# Reading a minibinder's interface, variant by variant

The target is a four-helix bundle protein from the Microgenomates group.

Target sequence: MKGKVRKPEDIRERTFKFALRVIKLCKELPKNEINRVLINQVLRSGTSIGANLEEALGAHTKAEFTNSTNIAKKEARETNYWLRIMAESNSLKMKRRMENLLDEAEEILKILTSSVKKLKNT

Starting minibinder: MSPEQRRRLRQLRRAFVETVRDLRKAEAEADADDGEDNAIVVLYIRHARNSIVSLADQIEALERSA

Predicted starting complex, target first:
Amino acid sequence: MKGKVRKPEDIRERTFKFALRVIKLCKELPKNEINRVLINQVLRSGTSIGANLEEALGAHTKAEFTNSTNIAKKEARETNYWLRIMAESNSLKMKRRMENLLDEAEEILKILTSSVKKLKNT
Amino acid sequence: MSPEQRRRLRQLRRAFVETVRDLRKAEAEADADDGEDNAIVVLYIRHARNSIVSLADQIEALERSA
């Protein structure tokens, strides 16, 4: 008998850490009127990804669970959009500093997109 | 037991059976493919297992009080 390495049950932790990275980015952005708008949008959507995964743990049915995780996917898609706008609307130096966060945002979206679809089909 | 308790017991038992069925389907899916695209499936499996234990405890408690 062999033990299994646990994977990938920590999507909650991954999205929680992602939200903290979004917050850190927003604190580092130059404070102008355009960035204030972008910060407001991305803070809401970026923190909502994990929040909706937490809501899923209160579900009484698979359908309710699936709906909450589908909302997390929608928030991940919106967050990717705002981060891309933010990267293109700031200096090249800021855009380069954002590269790893943009990659993580896209990876989270890919994971949620395929995995929510898988759960819907079971 | 009261009519209210009987209705609750039927609801709990139905939820238990449905959750076990859904859990078995999710487990079969996760066993077929263990990639990162199972992140939500795995999360559901853990949630469903916890729900089954909770439902079993609630059913047992209600049956003992009858």

Every structure and every change in binding described here is a computed prediction, not a measurement.

## The binder's loop and the ends of its helices

Suppose I claim that the A39L variant is a better binder than the starting design, our first baseline. Do you agree? You should disagree: it is predicted to bind far worse. A39, at the start of the binder's second helix, rests against target I11 while its backbone hydrogen-bonds to target S115. With leucine, the binder cannot be placed reliably on the target. A backbone held this close probably leaves little room for a larger side chain.

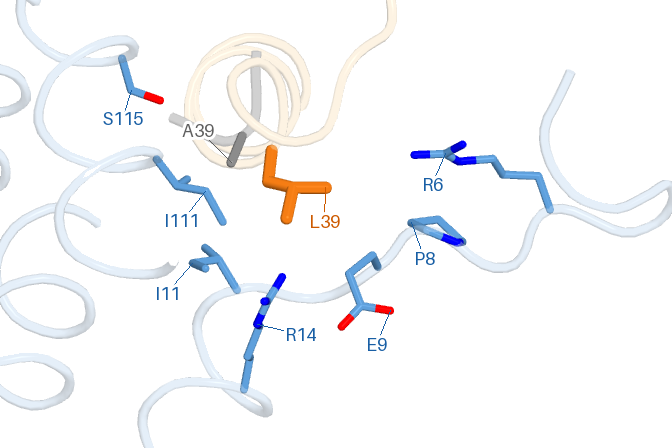
A39L near target I11, I111 and S115, with the old side chain gray, the new one orange and target residues blue. Dashes in these pictures mark polar contacts in a single prediction; only those that persist from model to model count as bonds in the text.

Can you tell me whether A39Y compromises binding? Yes, predicted binding suffers badly. Tyrosine puts a whole ring where a methyl group met target I11, and no convincing complex forms. Crowding is again the likely cause, and we keep alanine.

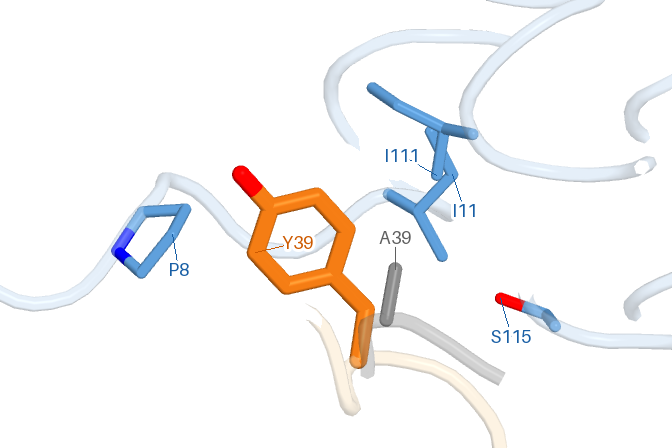
A39Y beside target P8, I11, I111 and S115.

Would E36H be a gain or a loss for binding? Neither, by prediction. In the binder's loop, E36 forms a salt bridge with target R14 and leans on I111, but also lies near the target's negative E107. Histidine only grazes I111. Giving up an attraction and a repulsion together may roughly balance out, and E36 stays.

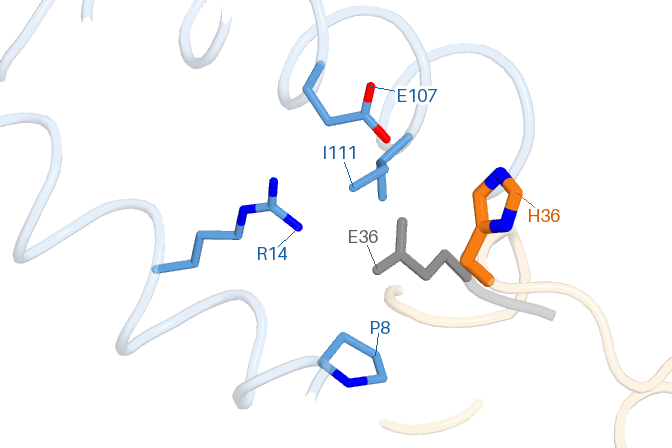
E36H with target R14, E107 and I111.

Would the H47F variant bind better or worse than the baseline? It is expected to bind about the same. H47, on the binder's second helix, hydrogen-bonds to the backbone of target L57 and A59 and lies against L57 and F65. Phenylalanine cannot make those bonds, but its ring touches target L57, A59, T61 and F65. Broader packing may compensate for the missing bonds. We keep histidine.

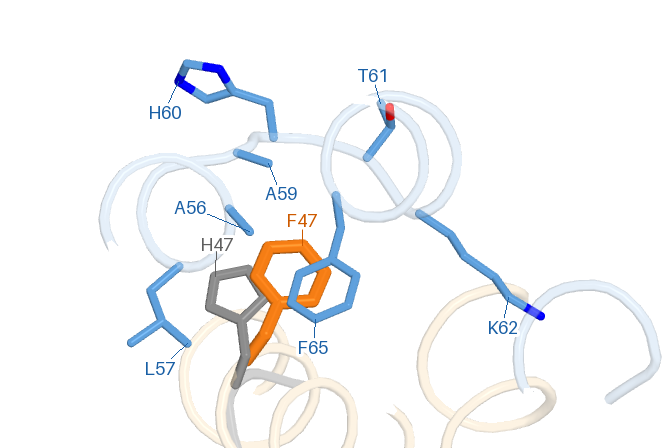
H47F among target L57, A59, T61 and F65.

Does E29K bring about stronger binding than the baseline's? No, predicted binding weakens. E29, late in the binder's first helix, touches target K118 and T122 and forms a salt bridge with K118. Lysine would set one positive charge beside another, so repulsion is plausible, although the variant's placement is too uncertain to show it.

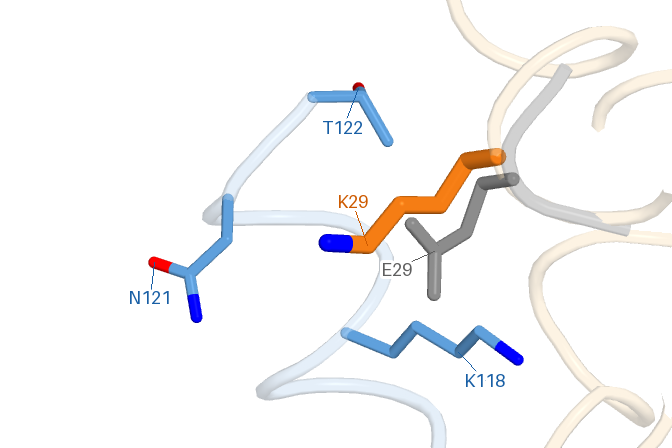
E29K near target K118 and T122.

Here is a claim: E29Q/N38D binds better than the baseline. Agree or disagree? Disagree, since its computed binding is far worse, with no dependable bound arrangement. Both original residues engage target K118, E29 through its charge and the loop's N38 through a hydrogen bond. The variant removes one negative charge and adds another, and we cannot divide the blame between the replacements.

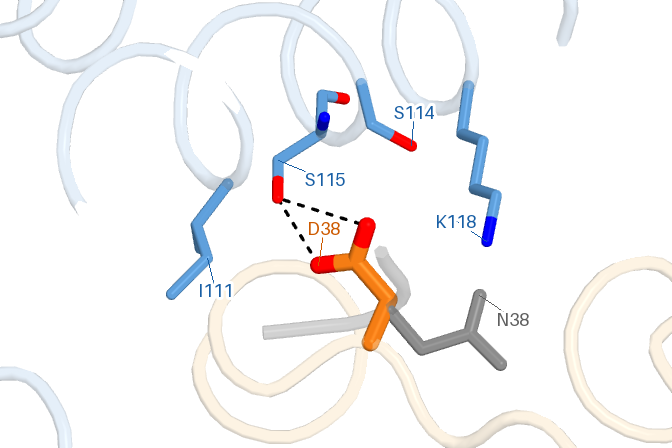
N38D with target S114, S115 and K118.

Tell me, does D31K compromise binding? No, modelled binding is intact. Position 31, near the end of the binder's first helix, makes no lasting target contact as either aspartate or lysine. That probably explains why reversing its charge matters so little. The baseline is unchanged.

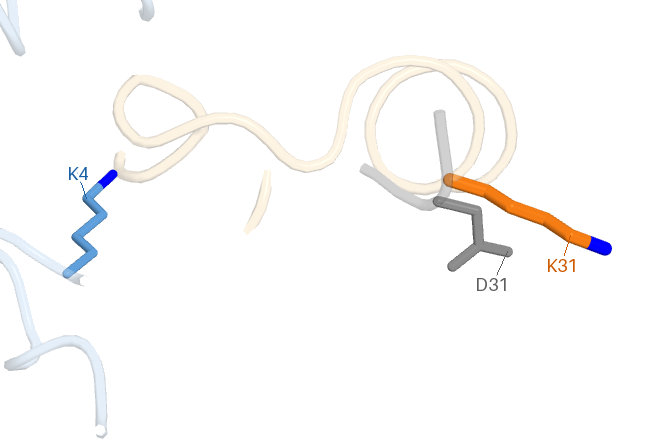
D31K with target K4.

Is H47N a gain or a loss? A large predicted loss. Asparagine can donate hydrogen bonds, but it has no ring to lay against target L57 and F65, and the binder finds no well-defined position. Since phenylalanine is tolerated here, we can infer that ring packing matters more than hydrogen bonding.

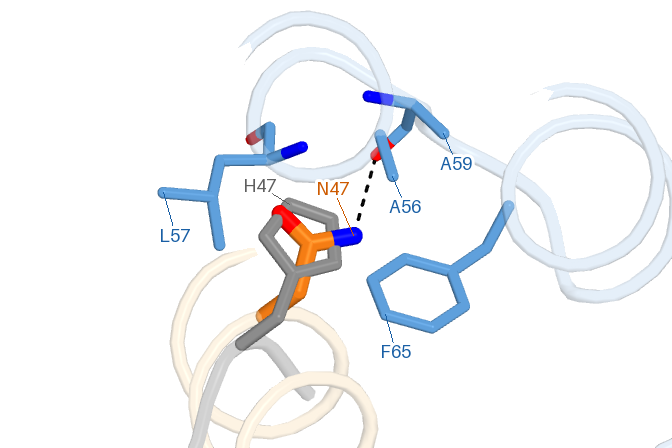
H47N beside target L57, A59 and F65.

Would you expect the A30V variant to bind better or worse than the baseline? Better, according to the prediction, and it becomes our new baseline. Neither alanine nor valine at this first-helix position keeps contact with the target, so the contacts do not explain the gain. Notice that the neighboring binder residue E29 even loses its packing and salt bridge with target K118. That bridge seems dispensable, which suggests that E29K does its harm through more than breaking it.

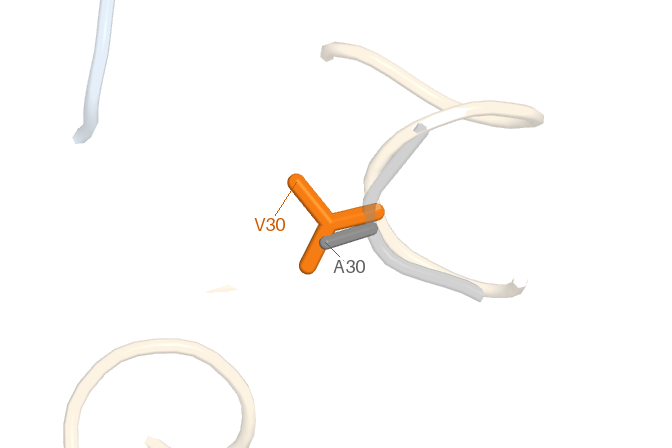
A30V, with no target residue close enough to be drawn.

## The second helix and the residues leading into it

With V30 in place, does A39I produce stronger binding? No, computed binding weakens sharply, and the complex becomes uncertain. Isoleucine branches right beside the backbone, where the binder approaches target I11 and S115. Leucine, tyrosine and isoleucine differ in shape yet all fare badly, pointing to size as the common problem.

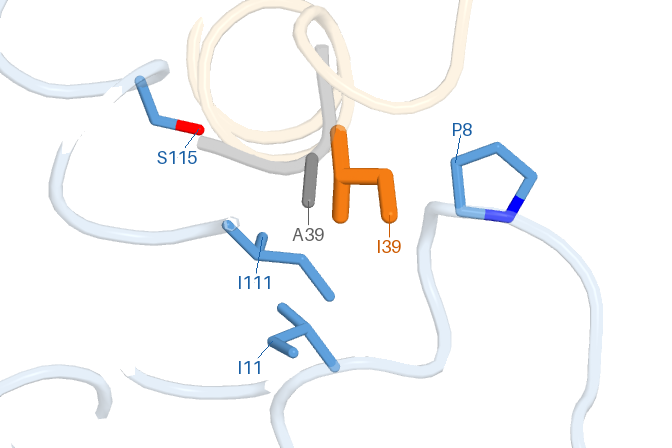
A39I near target I11, I111 and S115.

I claim that N38E improves on the baseline. Are you with me? You should not be, as it is predicted to bind far worse. Binder N38 hydrogen-bonds to target K118, and you might expect glutamate to turn that into a salt bridge. Instead, no reliable complex emerges. Both variants with an acid here lose heavily, perhaps because this already acidic loop needs a neutral side chain at that spot.

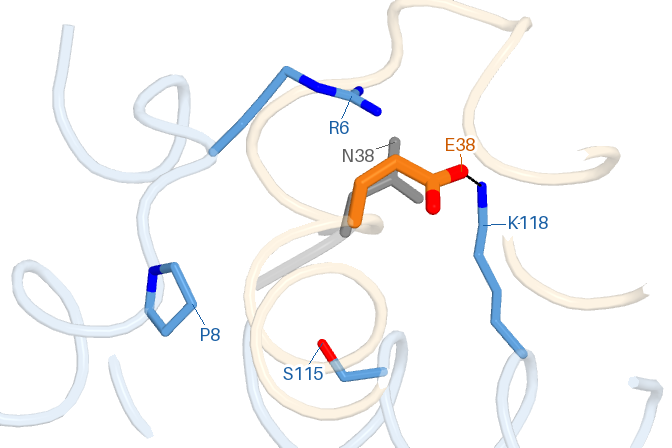
N38E with target S115 and K118.

Can you say whether H47W compromises binding? It does not; predicted binding holds about level. Tryptophan keeps a hydrogen bond to the backbone of target A59 and spreads across L57, A59, T61, K62 and F65. Elsewhere, binder D22 and E29 gain salt bridges with target K62 and K118, while some packing disappears. The site appears to accept a large ring, but extra contacts need not mean a better design. H47 remains in the baseline.

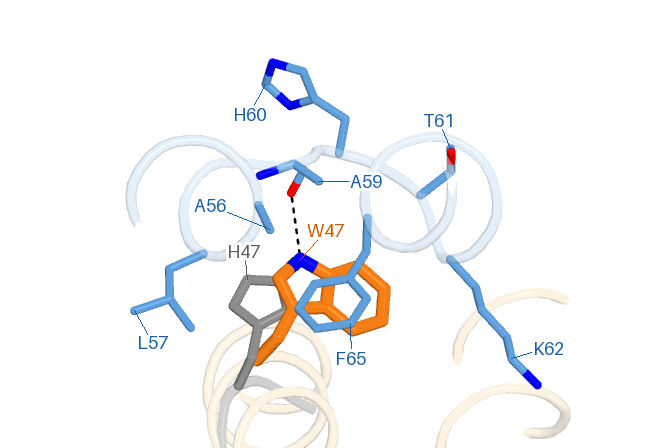
H47W among target L57, A59, T61, K62 and F65.

Would Y44A count as a gain or a loss? As a severe loss in modelled binding. Y44 extends from the binder's second helix onto target K62, F65 and L119. Its ring suits those two nonpolar residues and the hydrocarbon stem of the lysine. Alanine probably leaves that surface uncovered, and the binder can no longer be positioned with confidence.

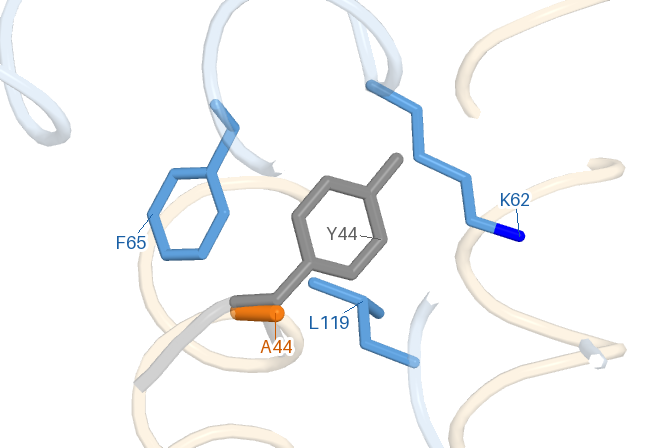
Y44A laid onto the earlier design's pose, with target K62, F65 and L119.

Will the K25Q/V41W variant bind better or worse than the baseline? Far worse, the prediction says, and its bound position is unresolved. Binder K25, on the first helix, touches target T122, while V41, on the second, fits against target K118 and L119. Tryptophan may be too bulky for valine's place, but neither replacement is tested alone.

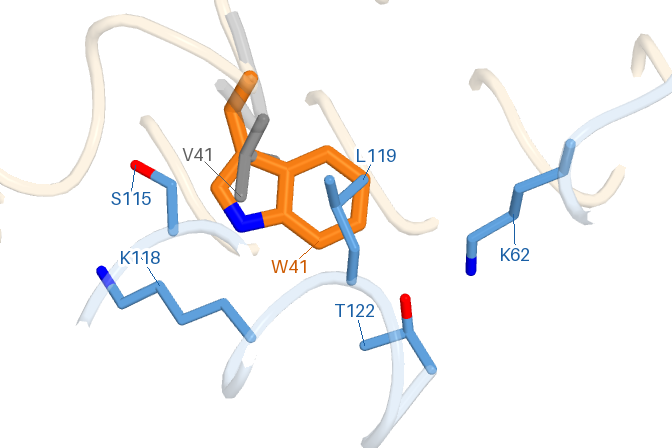
V41W near target K118, L119 and T122.

Does I40M give stronger binding than the baseline? No, it is expected to be much weaker. Near the start of the second helix, binder I40 nestles among target T69, L112, S115 and V116, with its backbone hydrogen-bonded to S115. Methionine is also nonpolar, yet yields no trustworthy complex. The pocket seems to prefer a compact, branched side chain to a longer, flexible one.

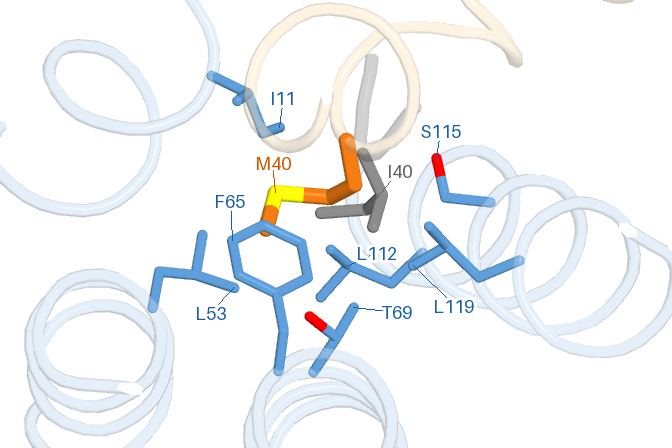
I40M among target T69, L112 and S115.

Consider the claim that D37G makes a better binder. Agree or disagree? Agree: predicted binding improves, and G37 joins V30 in the baseline. In the binder's loop, D37 lies against target S114 and K118 and makes a backbone hydrogen bond to S115. Glycine gives up the packing but keeps the bond, and the salt bridge to target K118 passes from binder D33 to D34. Glycine reaches backbone angles that strain other residues, so it may ease the turn into the helix.

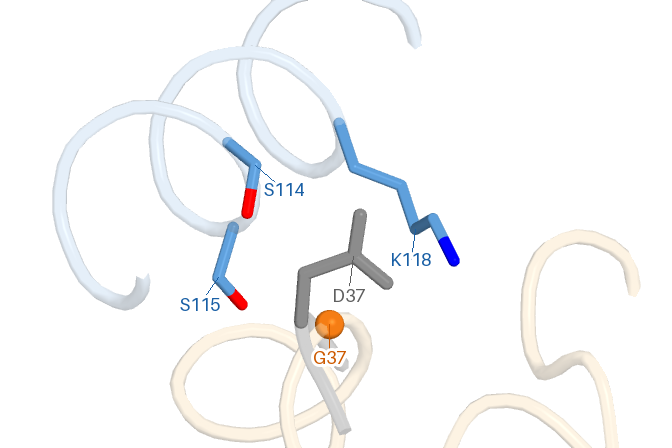
D37G beside target S114, S115 and K118.

## Around target R6, P8 and L57

Tell me, is binding compromised by R46Y/H47W? No, the pair is predicted to strengthen it, and both replacements enter the baseline. R46, on the binder's second helix, has no persistent target contact, whereas tyrosine reaches target P8 and L57, both good partners for a ring. Binder W47 covers target L57, A59, H60, T61, K62 and F65 and hydrogen-bonds to the A59 backbone. In the binder's loop, D34 and G35 gain backbone hydrogen bonds to target R6, and D33 takes back the bridge to target K118. Because H47W alone is neutral on an earlier baseline, Y46 may supply the gain, but the rings could also work together.

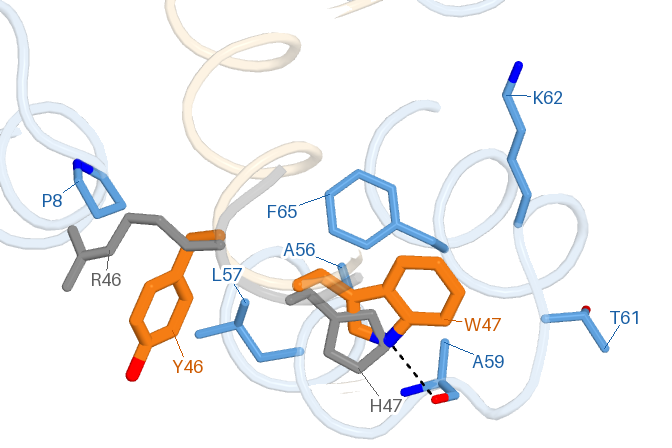
R46Y/H47W with target P8, L57, A59, K62 and F65.

Would V42K/W47N be a gain or a loss? A large loss in computed binding. Binder V42, on the second helix, sits against target R6, K7 and P8; lysine holds no steady contact there, possibly repelled by the positive charges. Binder N47 hydrogen-bonds to the backbone of target L57 and A59, but its packing shrinks to F65. The loop also loses its hydrogen bonds to target R6 and K118. Since asparagine at 47 is already costly alone, we cannot tell how much V42K adds.

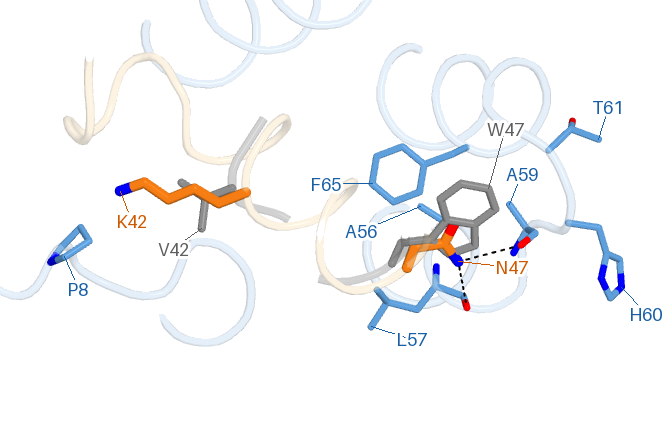
V42K/W47N with target P8, L57, A59 and F65.

Would the E36D/W47H variant bind better or worse than the baseline? Neither; it is predicted to be about equal, so the baseline stands. Binder D36 still touches target I111, but forms its salt bridge with target R6 instead of R14, and the loop's backbone bonds to R6 disappear. Histidine covers less surface than tryptophan while bonding to the backbone of both target L57 and A59. This fits the idea that either ring serves, although the two replacements could be offsetting each other.

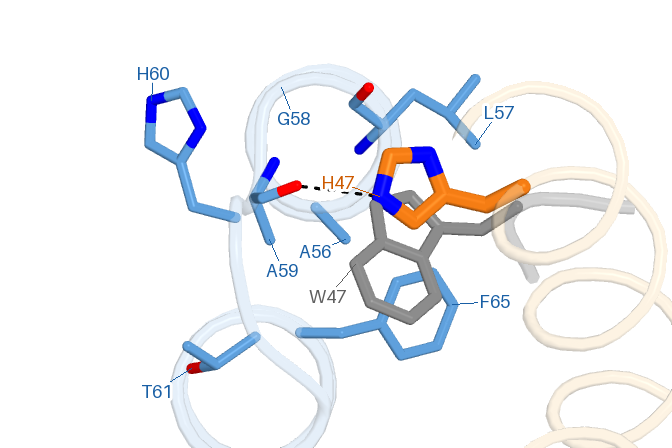
W47H beside target L57, A59 and F65.

## The whole interface

The best design overall carries A30V/D37G/R46Y/H47W and is predicted to bind far better than the starting design, in a confidently modelled complex.

Its sequence: MSPEQRRRLRQLRRAFVETVRDLRKAEAEVDADDGEGNAIVVLYIYWARNSIVSLADQIEALERSA

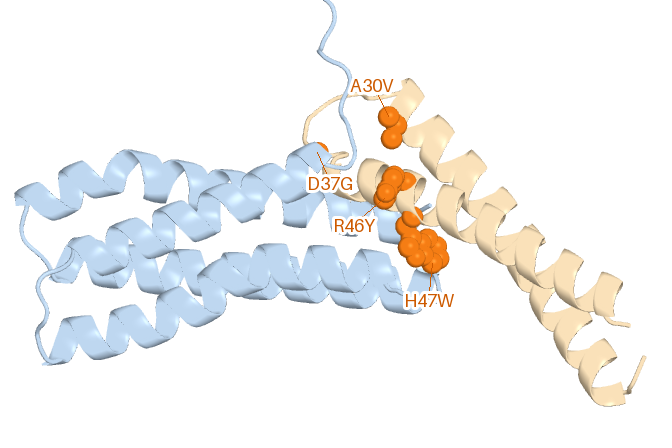
The final complex, with the target pale blue, the binder pale orange and the side chains that differ from the start as orange spheres.

So what does this target want from a binder? The predictions favor a closely fitted second helix: a small alanine at 39 against target I11, a branched isoleucine at 40 in the pocket by target L112 and V116, and tyrosine at 44 over target F65 and L119. At binder position 47 they favor a ring, with histidine, phenylalanine and tryptophan performing similarly. Tyrosine at 46, reaching target P8 and L57, is favored in combination with W47.

Leading into that helix, they favor glycine at 37 and a neutral asparagine at 38, facing target S115 and K118. Valine at binder position 30 helps for reasons the contacts do not reveal, while 31 and 36 tolerate the replacements tried.

On the binder, the predictions argue against bulk at 39, methionine at 40, removing the ring at 44 or 47, an acid at 38 and lysine at 29. Keeping the valines at 41 and 42 is prudent too, though that evidence comes only from paired replacements.